# Mutating a nanobody against ferrous iron transport protein A

Target, bacterial ferrous iron transport protein A: MGDGLRSGDGLRSLAVGERASVIGFKEGTKHYRQKLLAMGLTPGAEITVVRVAPLGDPVEIKVRGFSLSLRKDEADALKIERLAP

Starting nanobody (numbered sequentially along the chain, not by an antibody scheme): DVQLVESGGGLVQPGGSLRLSCAASGRTSSIYSMGWFRQAPGKEREFVVAINWRGETFDAVSLEGRFTISRDNAKNTVYLQINSLRPEDTAVYYCASLVREPYSSTGGYTFDLYWGQGTLVTVSS

Co-folded model of the target and the binder:
């Protein structure tokens, strides 16, 4: 049985203020991977959710001291791990 | 529309060093980050290193710090210093620029990734 936290814990499922670490990229998303890496969303990067639009698109995050907005498909390409507050 | 021109590729011996350059032109004021990817024969293009508009750098952990990016803002140029070259570093090295574009429906932004034509680095055994 897999960890239930992973099946529903993509970036768009995080609450505002939640912290997470980038651990990689989902299969079949190499197009978005290149963009995300160029944004600084590399494995080990810490992010904080700043805002989630009503339909989950876009998601605003804080990373490396600045904010950026991710579209649904960009956000869905990240594998993340929640961090303790 | 950003144009990127790489230079500095060539043949080097294992253990050597090389410095690549990438000059950007066009809509350079909208550049969010610039960086380097590489593609070895038969492999997918992989991330190497990038530098953002604040001067912060981020690199692929597997490269063990042998790849250093720097930027000359006056020339809109980034450089890739490659040290302790190994045969497995043989690849075409591509400059990439992430450009911020307005997203009209919400006032937010999207990003487009522009590529140079690449410069070949060959590390001979």
């Amino acid at each position: 049985m897999g960890d239930g936290l992973r099946s529903g814990d993509g970036l768009r499922s995080l609450a505002v203020g939640e912290r997470a670490s980038v651990i990689g990229f989902k299969e079949g998303t190499k197009h978005y991977r290149q963009k995300l890496l160029a944004m600084g969303l590399t494995p080990g990067a810490e992010i904080t959710v700043v805002r989630v639009a009503p339909l989950g698109d876009p998601v605003e995050i804080k990373v490396r001291g600045f904010s950026l907005s991710l579209r649904k498909d960009e956000a869905d390409a990240l594998k993340i791990e929640r961090l303790a507050p | 529309d950003v144009q990127l021109v790489e230079s500095g590729g060539g043949l080097v011996q294992p253990g050597g060093s090389l410095r690549l350059s990438c000059a950007a032109s066009g809509r350079t004021s909208s550049i969010y980050s610039m960086g380097w990817f590489r593609q070895a024969p038969g492999k997918e293009r992989e991330f190497v290193v990038a530098i953002n508009w604040r001067g912060e750098t981020f690199d692929a952990v597997s490269l063990e710090g042998r790849f250093t990016i720097s930027r000359d803002n006056a020339k809109n140029t980034v450089y890739l210093q490659i040290n302790s070259l190994r045969p497995e570093d043989t690849a075409v090295y591509y400059c990439a620029s992430l450009v911020r574009e307005p997203y009209s429906s919400t006032g937010g932004y999207t990003f487009d990734l522009y590529w140079g034509q690449g410069t070949l680095v060959t590390v001979s055994s």

All structures and outcomes here are model predictions rather than laboratory measurements.

## 1. N52F and L98Y

What happens when the nanobody takes two aromatic side chains, N52F in CDR2 and L98Y in CDR3?

Prediction: The mutant ranks far lower than the parent (the best design so far, here the starting nanobody). In the parent, N52 grazes target F66, and L98 rests against the target's helical K35, A38 and M39. The mutant cannot be placed reliably. Tyrosine may be too bulky beside the helix, but either mutation could be responsible.

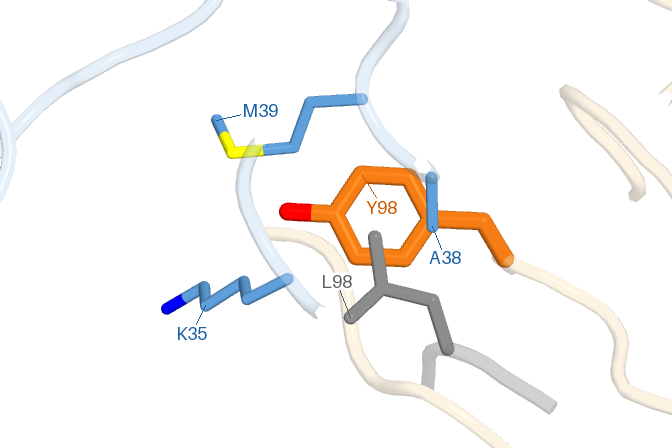
L98Y with target K35, A38 and M39, showing the old side chain in gray, the new one in orange and target residues in blue. The close-ups each come from a single predicted structure, whose polar contacts are dashed; some don't hold up in repeat predictions, and the text doesn't count them.

## 2. Y32F and L98W

How does the binder fare with Y32F in CDR1 and L98W in CDR3?

Prediction: Computed binding goes down sharply, and the parent stays. Both original side chains touch target M39, while the mutant has no dependable pose. Y32F removes only a hydroxyl, whereas L98W puts a double ring against the helix. Crowding at 98 is plausible, although the two effects are not separated.

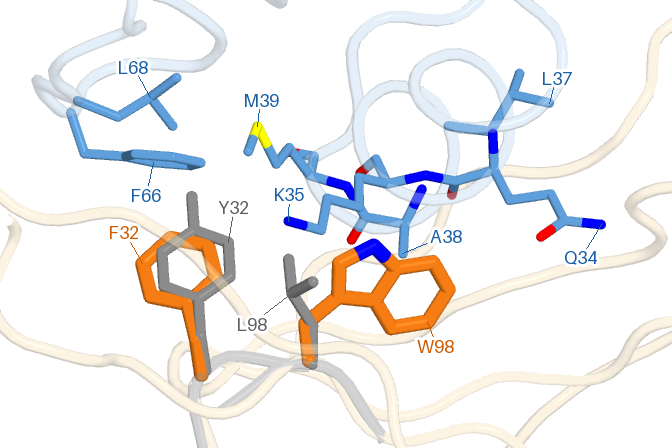
L98W and Y32F, laid onto the parent's pose, near target K35, A38, M39, F66 and L68.

## 3. F58Y and L98Q

What follows from adding polar groups through F58Y in CDR2 and L98Q in CDR3?

Prediction: This mutant is far less likely to bind, by the model, and is dropped. The parent's F58 lies against target G40, T42 and R64, and its L98 covers a largely nonpolar stretch of helix. Burying a hydroxyl or amide without a partner could be costly at either site, but the mutant's placement is too uncertain to tell.

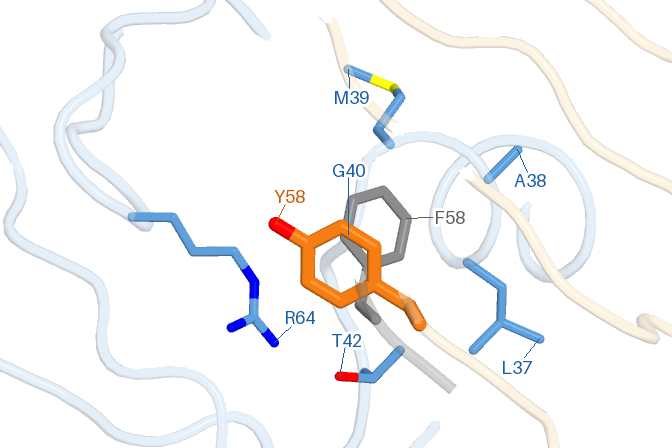
F58Y with target residues including G40, T42 and R64.

## 4. R54H and F58L

What do R54H and F58L, both in CDR2, do together?

Prediction: The modelled interface deteriorates, so the parent is kept. H54 settles against target F66, which the arginine only brushed. L58 still reaches target G40 and R64 but loses T42.

Elsewhere, binder Y32, F37 and Y103 gain contacts with target L68, A38 and P58, respectively, but Y103 loses its hydrogen bond to target R71. That bond and the flat ring at 58 may be worth more than the added contacts.

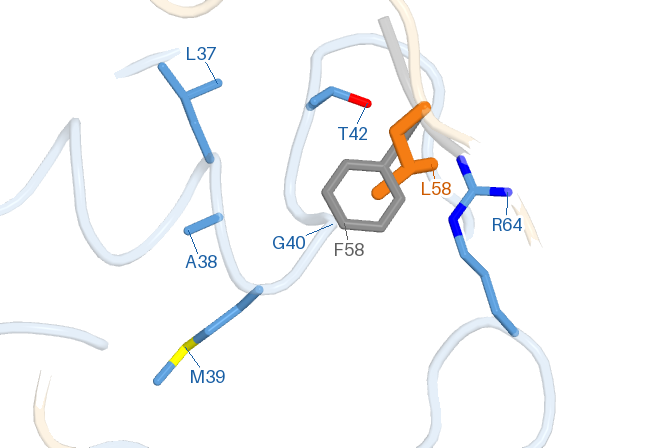
F58L with target residues including G40, T42 and R64.

## 5. F58P

What is the effect of F58P alone in CDR2?

Prediction: It ranks lower than the parent and is set aside. Proline keeps the contact with target G40 but no longer reaches T42 or R64. This single mutation suggests that phenylalanine's reach across the patch matters, though proline may also constrain the binder's backbone.

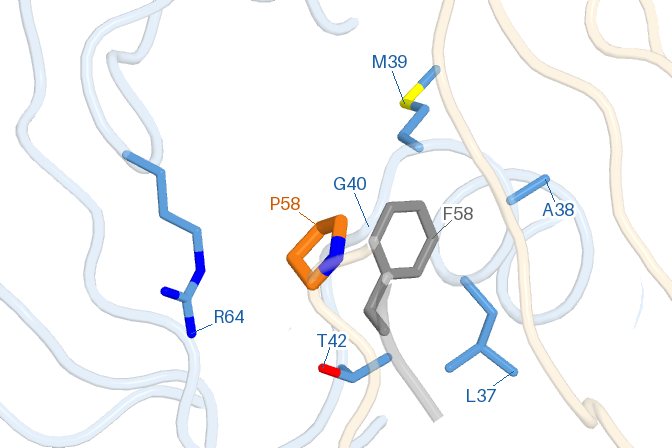
F58P with target residues including G40, T42 and R64.

## 6. L98I and T106N

How do L98I and T106N in CDR3 compare with the parent?

Prediction: Computed binding goes up, and this mutant becomes the parent. I98 meets the same target residues as leucine did: K35, A38 and M39. Neither threonine nor asparagine at 106 holds a lasting contact. Binder Y32 gains target L68, and binder F37 gains target A38.

Isoleucine keeps the size and nonpolar character of leucine while branching closer to the backbone, which may seat the binder more snugly. Neither mutation can take the credit alone.

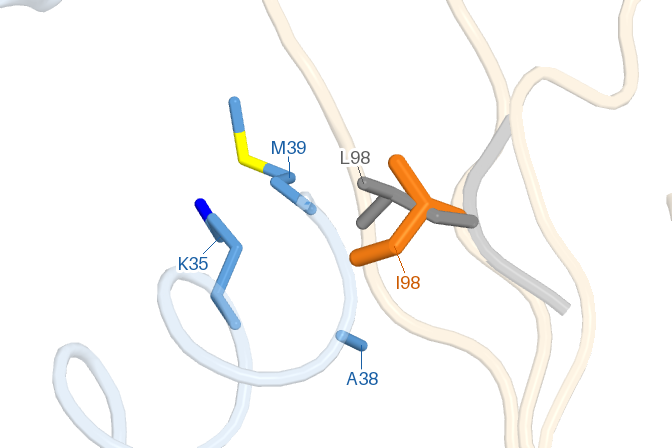
L98I with target K35, A38 and M39.

## 7. A50Y

What does the larger side chain of A50Y do in CDR2?

Prediction: The mutant ranks far lower, leaving the parent in place. Binder A50 only just touches target A38, and with tyrosine there the model settles on no trustworthy complex. A light contact need not mean spare room: alanine may be about all that fits beside the helix.

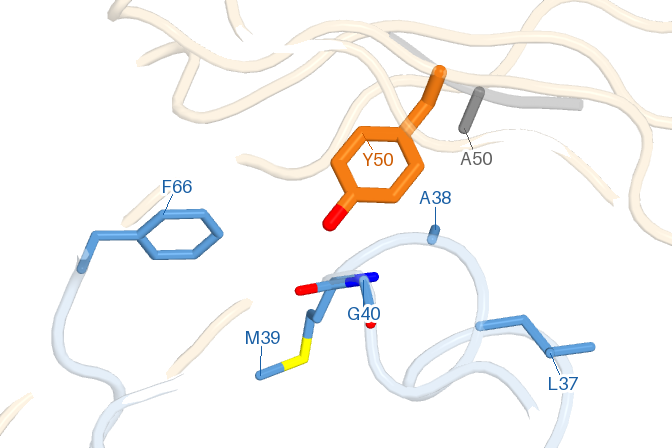
A50Y with target A38 and its neighbours L37, M39 and G40.

## 8. Y32H and Y109D

What comes of pairing Y32H in CDR1 with Y109D in CDR3?

Prediction: Computed binding is essentially unchanged, and neither mutation is carried forward. Y32 spans target M39, F66 and L68, whereas the smaller, more polar histidine keeps only F66. D109 skims target S69, just as tyrosine did. Meanwhile, binder F58 picks up target A38 and M39, which may offset the loss at 32.

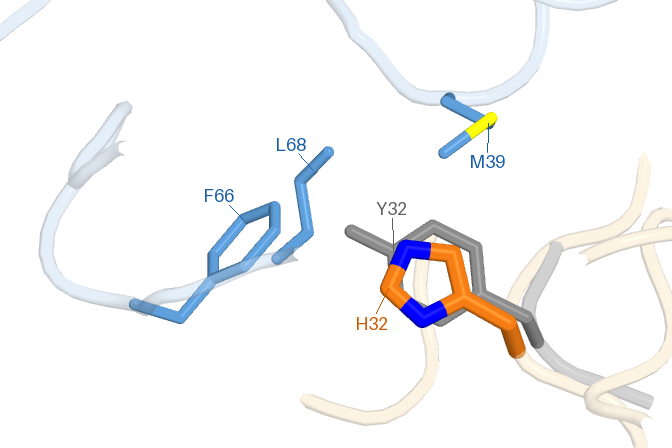
Y32H with target M39, F66 and L68.

## 9. F58W and L113Y

How does the interface respond to F58W in CDR2 and L113Y in CDR3?

Prediction: The modelled interface deteriorates severely, and the parent stands. In the parent, F58 sits against target G40 and R64, and L113 against target Q34. The mutant has no reliable arrangement on the target. Both replacements are larger, so either or both may overfill a site that is already occupied.

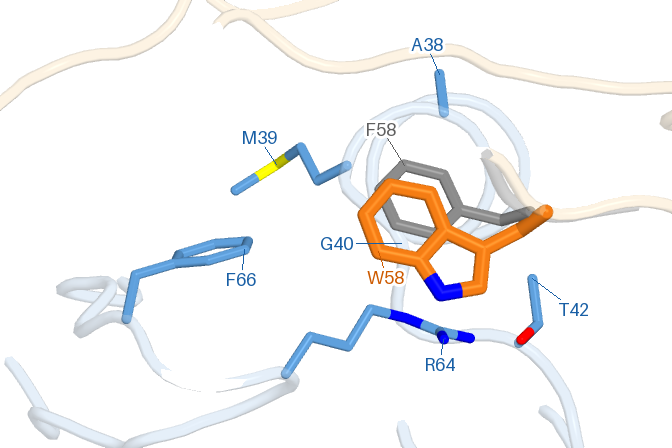
F58W, laid onto the parent's pose, near target G40, T42 and R64.

## 10. W53S and S105Y

What happens when CDR2 loses an aromatic residue through W53S and CDR3 gains one through S105Y?

Prediction: The mutant is more likely to bind, by the model, and takes over as the parent. Neither original residue makes a persistent contact. Now S53 brushes target F66, and Y105 lies against P58 in a target loop. Binder F58 adds target A38, M39 and T42, while binder Y103 stops packing against target R71.

Aromatic rings often stack well on proline, so Y105 plausibly supplies a new foothold. Removing the tryptophan could also contribute.

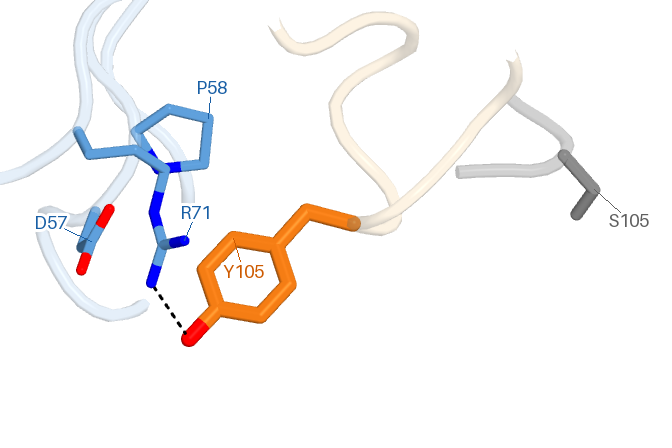
S105Y with target D57, P58 and R71, with the previous binder laid onto the new pose.

## 11. S33G

What does removing a small side chain through S33G do in CDR1?

Prediction: Computed binding goes down steeply, so serine stays. Binder S33 forms a hydrogen bond to the backbone of target A38, and glycine keeps no stable contact. Binder Y103 gains target P58 and R71, which does not make up the loss. The serine probably anchors CDR1 to the helix, and glycine may also loosen the loop.

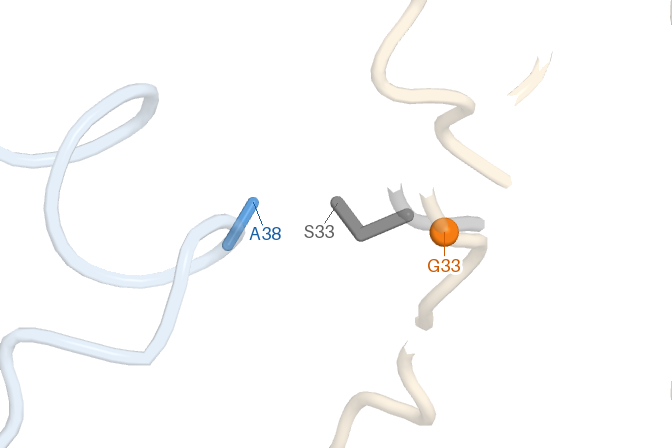
S33G with target A38.

## 12. L113F

How does L113F in CDR3 fare on its own?

Prediction: It ranks lower, and the parent keeps its leucine. F113 retains the contacts with target Q34 and K35 and adds A38. Binder E44 also gains a salt bridge to target R33. These added contacts do not explain the decline, though the rigid ring may fit the helix less comfortably than leucine.

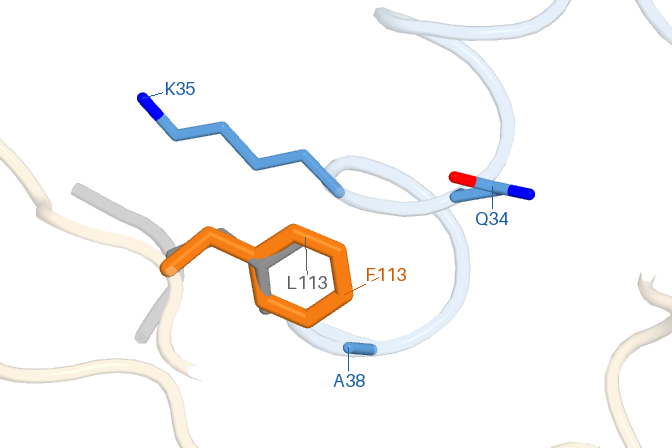
L113F with target Q34, K35 and A38.

## 13. F111Y and D112Q

What do the adjacent CDR3 mutations F111Y and D112Q bring?

Prediction: The mutant ranks about level with the parent, which is retained. Like phenylalanine, Y111 lies against target M39 and L68 and makes a backbone hydrogen bond to target K35. Residue 112 has only a glancing contact with K35 before and after. The added hydroxyl and the lost negative charge both seem tolerated, consistent with the unchanged contacts.

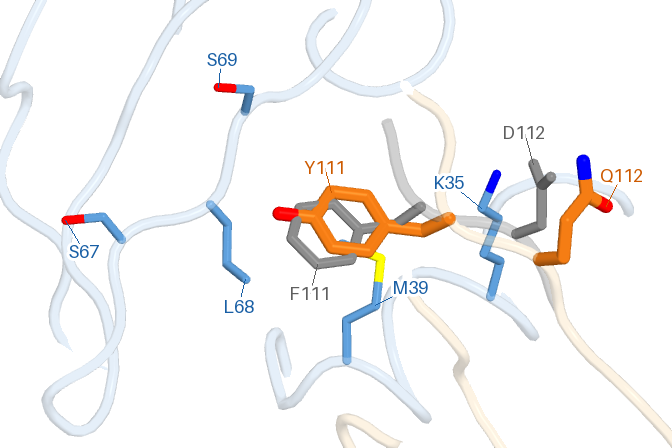
F111Y and D112Q with target residues including K35, M39 and L68.

## 14. I98A and L113W

What results from shrinking one CDR3 side chain with I98A and enlarging another with L113W?

Prediction: By the model, this mutant is much less likely to bind, and it is discarded. The parent's I98 covers target K35, A38 and M39, and its L113 meets Q34 and K35 on the same helix. No credible pose emerges for the mutant. Alanine could leave a gap, and tryptophan could crowd the helix.

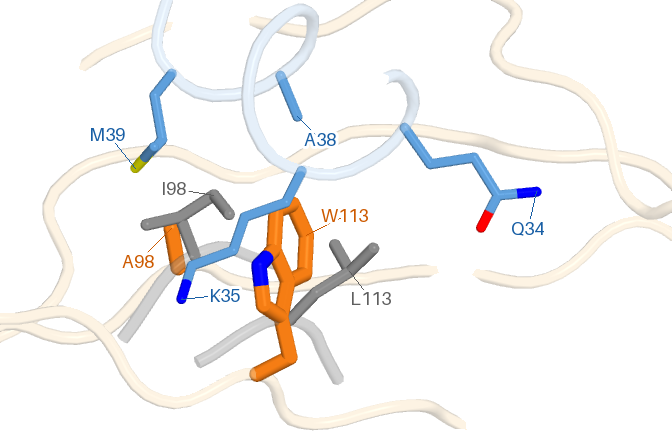
L113W and I98A with target Q34, K35, A38 and M39.

## 15. L113W

What does L113W do when I98 is left in place?

Prediction: The modelled interface again deteriorates drastically, and the parent is unchanged. Leucine fits against target Q34 and K35, but the tryptophan mutant cannot be positioned with confidence. L113W is thus enough for a large loss, so the previous mutant says little about I98A. Together with the phenylalanine and tyrosine mutants, this suggests limited room for rings at 113.

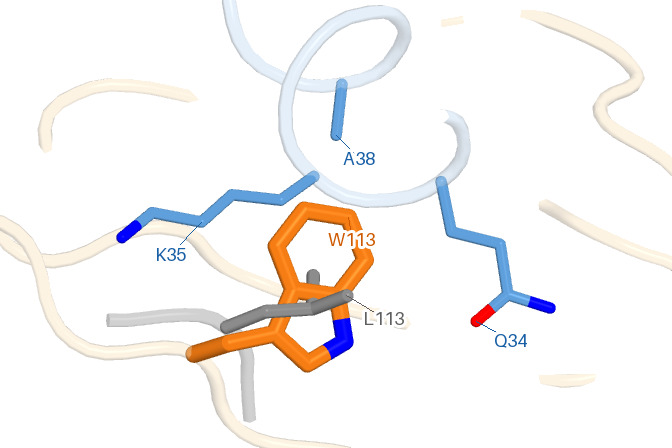
L113W, laid onto the parent's pose, near target Q34, K35 and A38.

## 16. Y32V and F58M

What is the outcome of replacing two rings, with Y32V in CDR1 and F58M in CDR2?

Prediction: The mutant ranks much lower and is not kept. In this parent, Y32 forms a hydrogen bond to the backbone of target M39 and touches M39, F66 and L68, of which valine keeps only F66. M58 holds target G40 and R64 but gives up A38, M39 and T42.

Both positions lose M39. When Y32H lost it in mutant 8, F58 moved in, so the absence of such cover may explain the larger cost here.

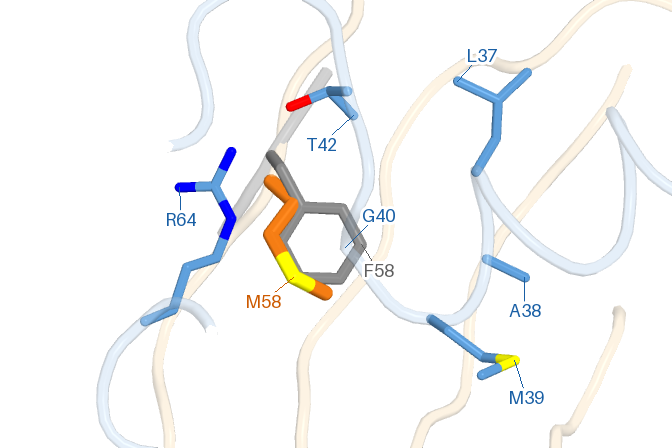
F58M with target A38, M39, G40, T42 and R64.

## 17. Y109H

What changes with Y109H in CDR3?

Prediction: Computed binding goes up, and the mutant becomes the parent. Tyrosine only grazes S69 on a target strand, whereas H109 makes a backbone hydrogen bond to it. Binder N106 also gains a hydrogen bond to the backbone of target D57.

Histidine may let the loop settle closer to the target. Smaller size alone is probably not the explanation, since aspartate made no such bond in mutant 8, albeit in a different background.

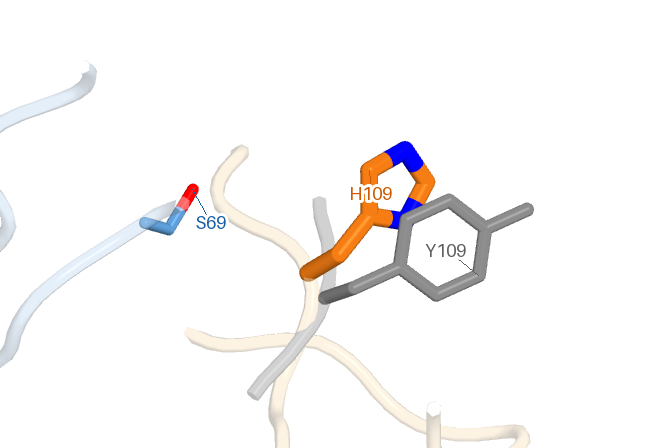
Y109H with target S69.

## What this target wants from a binder

The best design carries W53S, L98I, S105Y, T106N and Y109H. It ranks far higher than the starting nanobody, and its interface is predicted with confidence.

Final sequence: DVQLVESGGGLVQPGGSLRLSCAASGRTSSIYSMGWFRQAPGKEREFVVAINSRGETFDAVSLEGRFTISRDNAKNTVYLQINSLRPEDTAVYYCASIVREPYSYNGGHTFDLYWGQGTLVTVSS

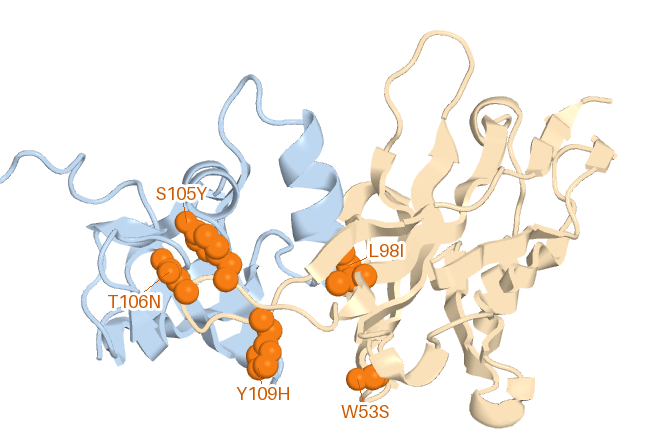
The whole final complex, with the target in pale blue, the binder in pale orange and side chains that differ from the start as orange spheres.

The predictions favor close, largely nonpolar cover of the target helix from Q34 to M39. On the binder, that means medium-sized aliphatic residues at 98 and 113, a small residue at 50, and serine at 33 to bond with the backbone of target A38. Framework F37, F47 and W115 also line this helix, but were not varied.

Around target M39, they favor aromatic rings: phenylalanine at binder position 58, phenylalanine or tyrosine at 111, and tyrosine at 32, where histidine was tolerated in one pairing. Farther out, the favored CDR3 sets Y105 against target D57, P58 and R71, while N106, G107 and H109 make backbone-mediated hydrogen bonds to target D57, R51 and S69, respectively. In CDR2, binder N52 and R54 meet target F66, and E56 forms a salt bridge with target R64.

The predictions argue against rings at binder positions 50 and 113, glycine at 33 and proline at 58. Other replacements at 58, and aromatic or polar residues at 98, also look unfavorable, though they were tried only in pairs. Overall, the model favors keeping the fit around the helix and adding contacts at its margins through CDR3.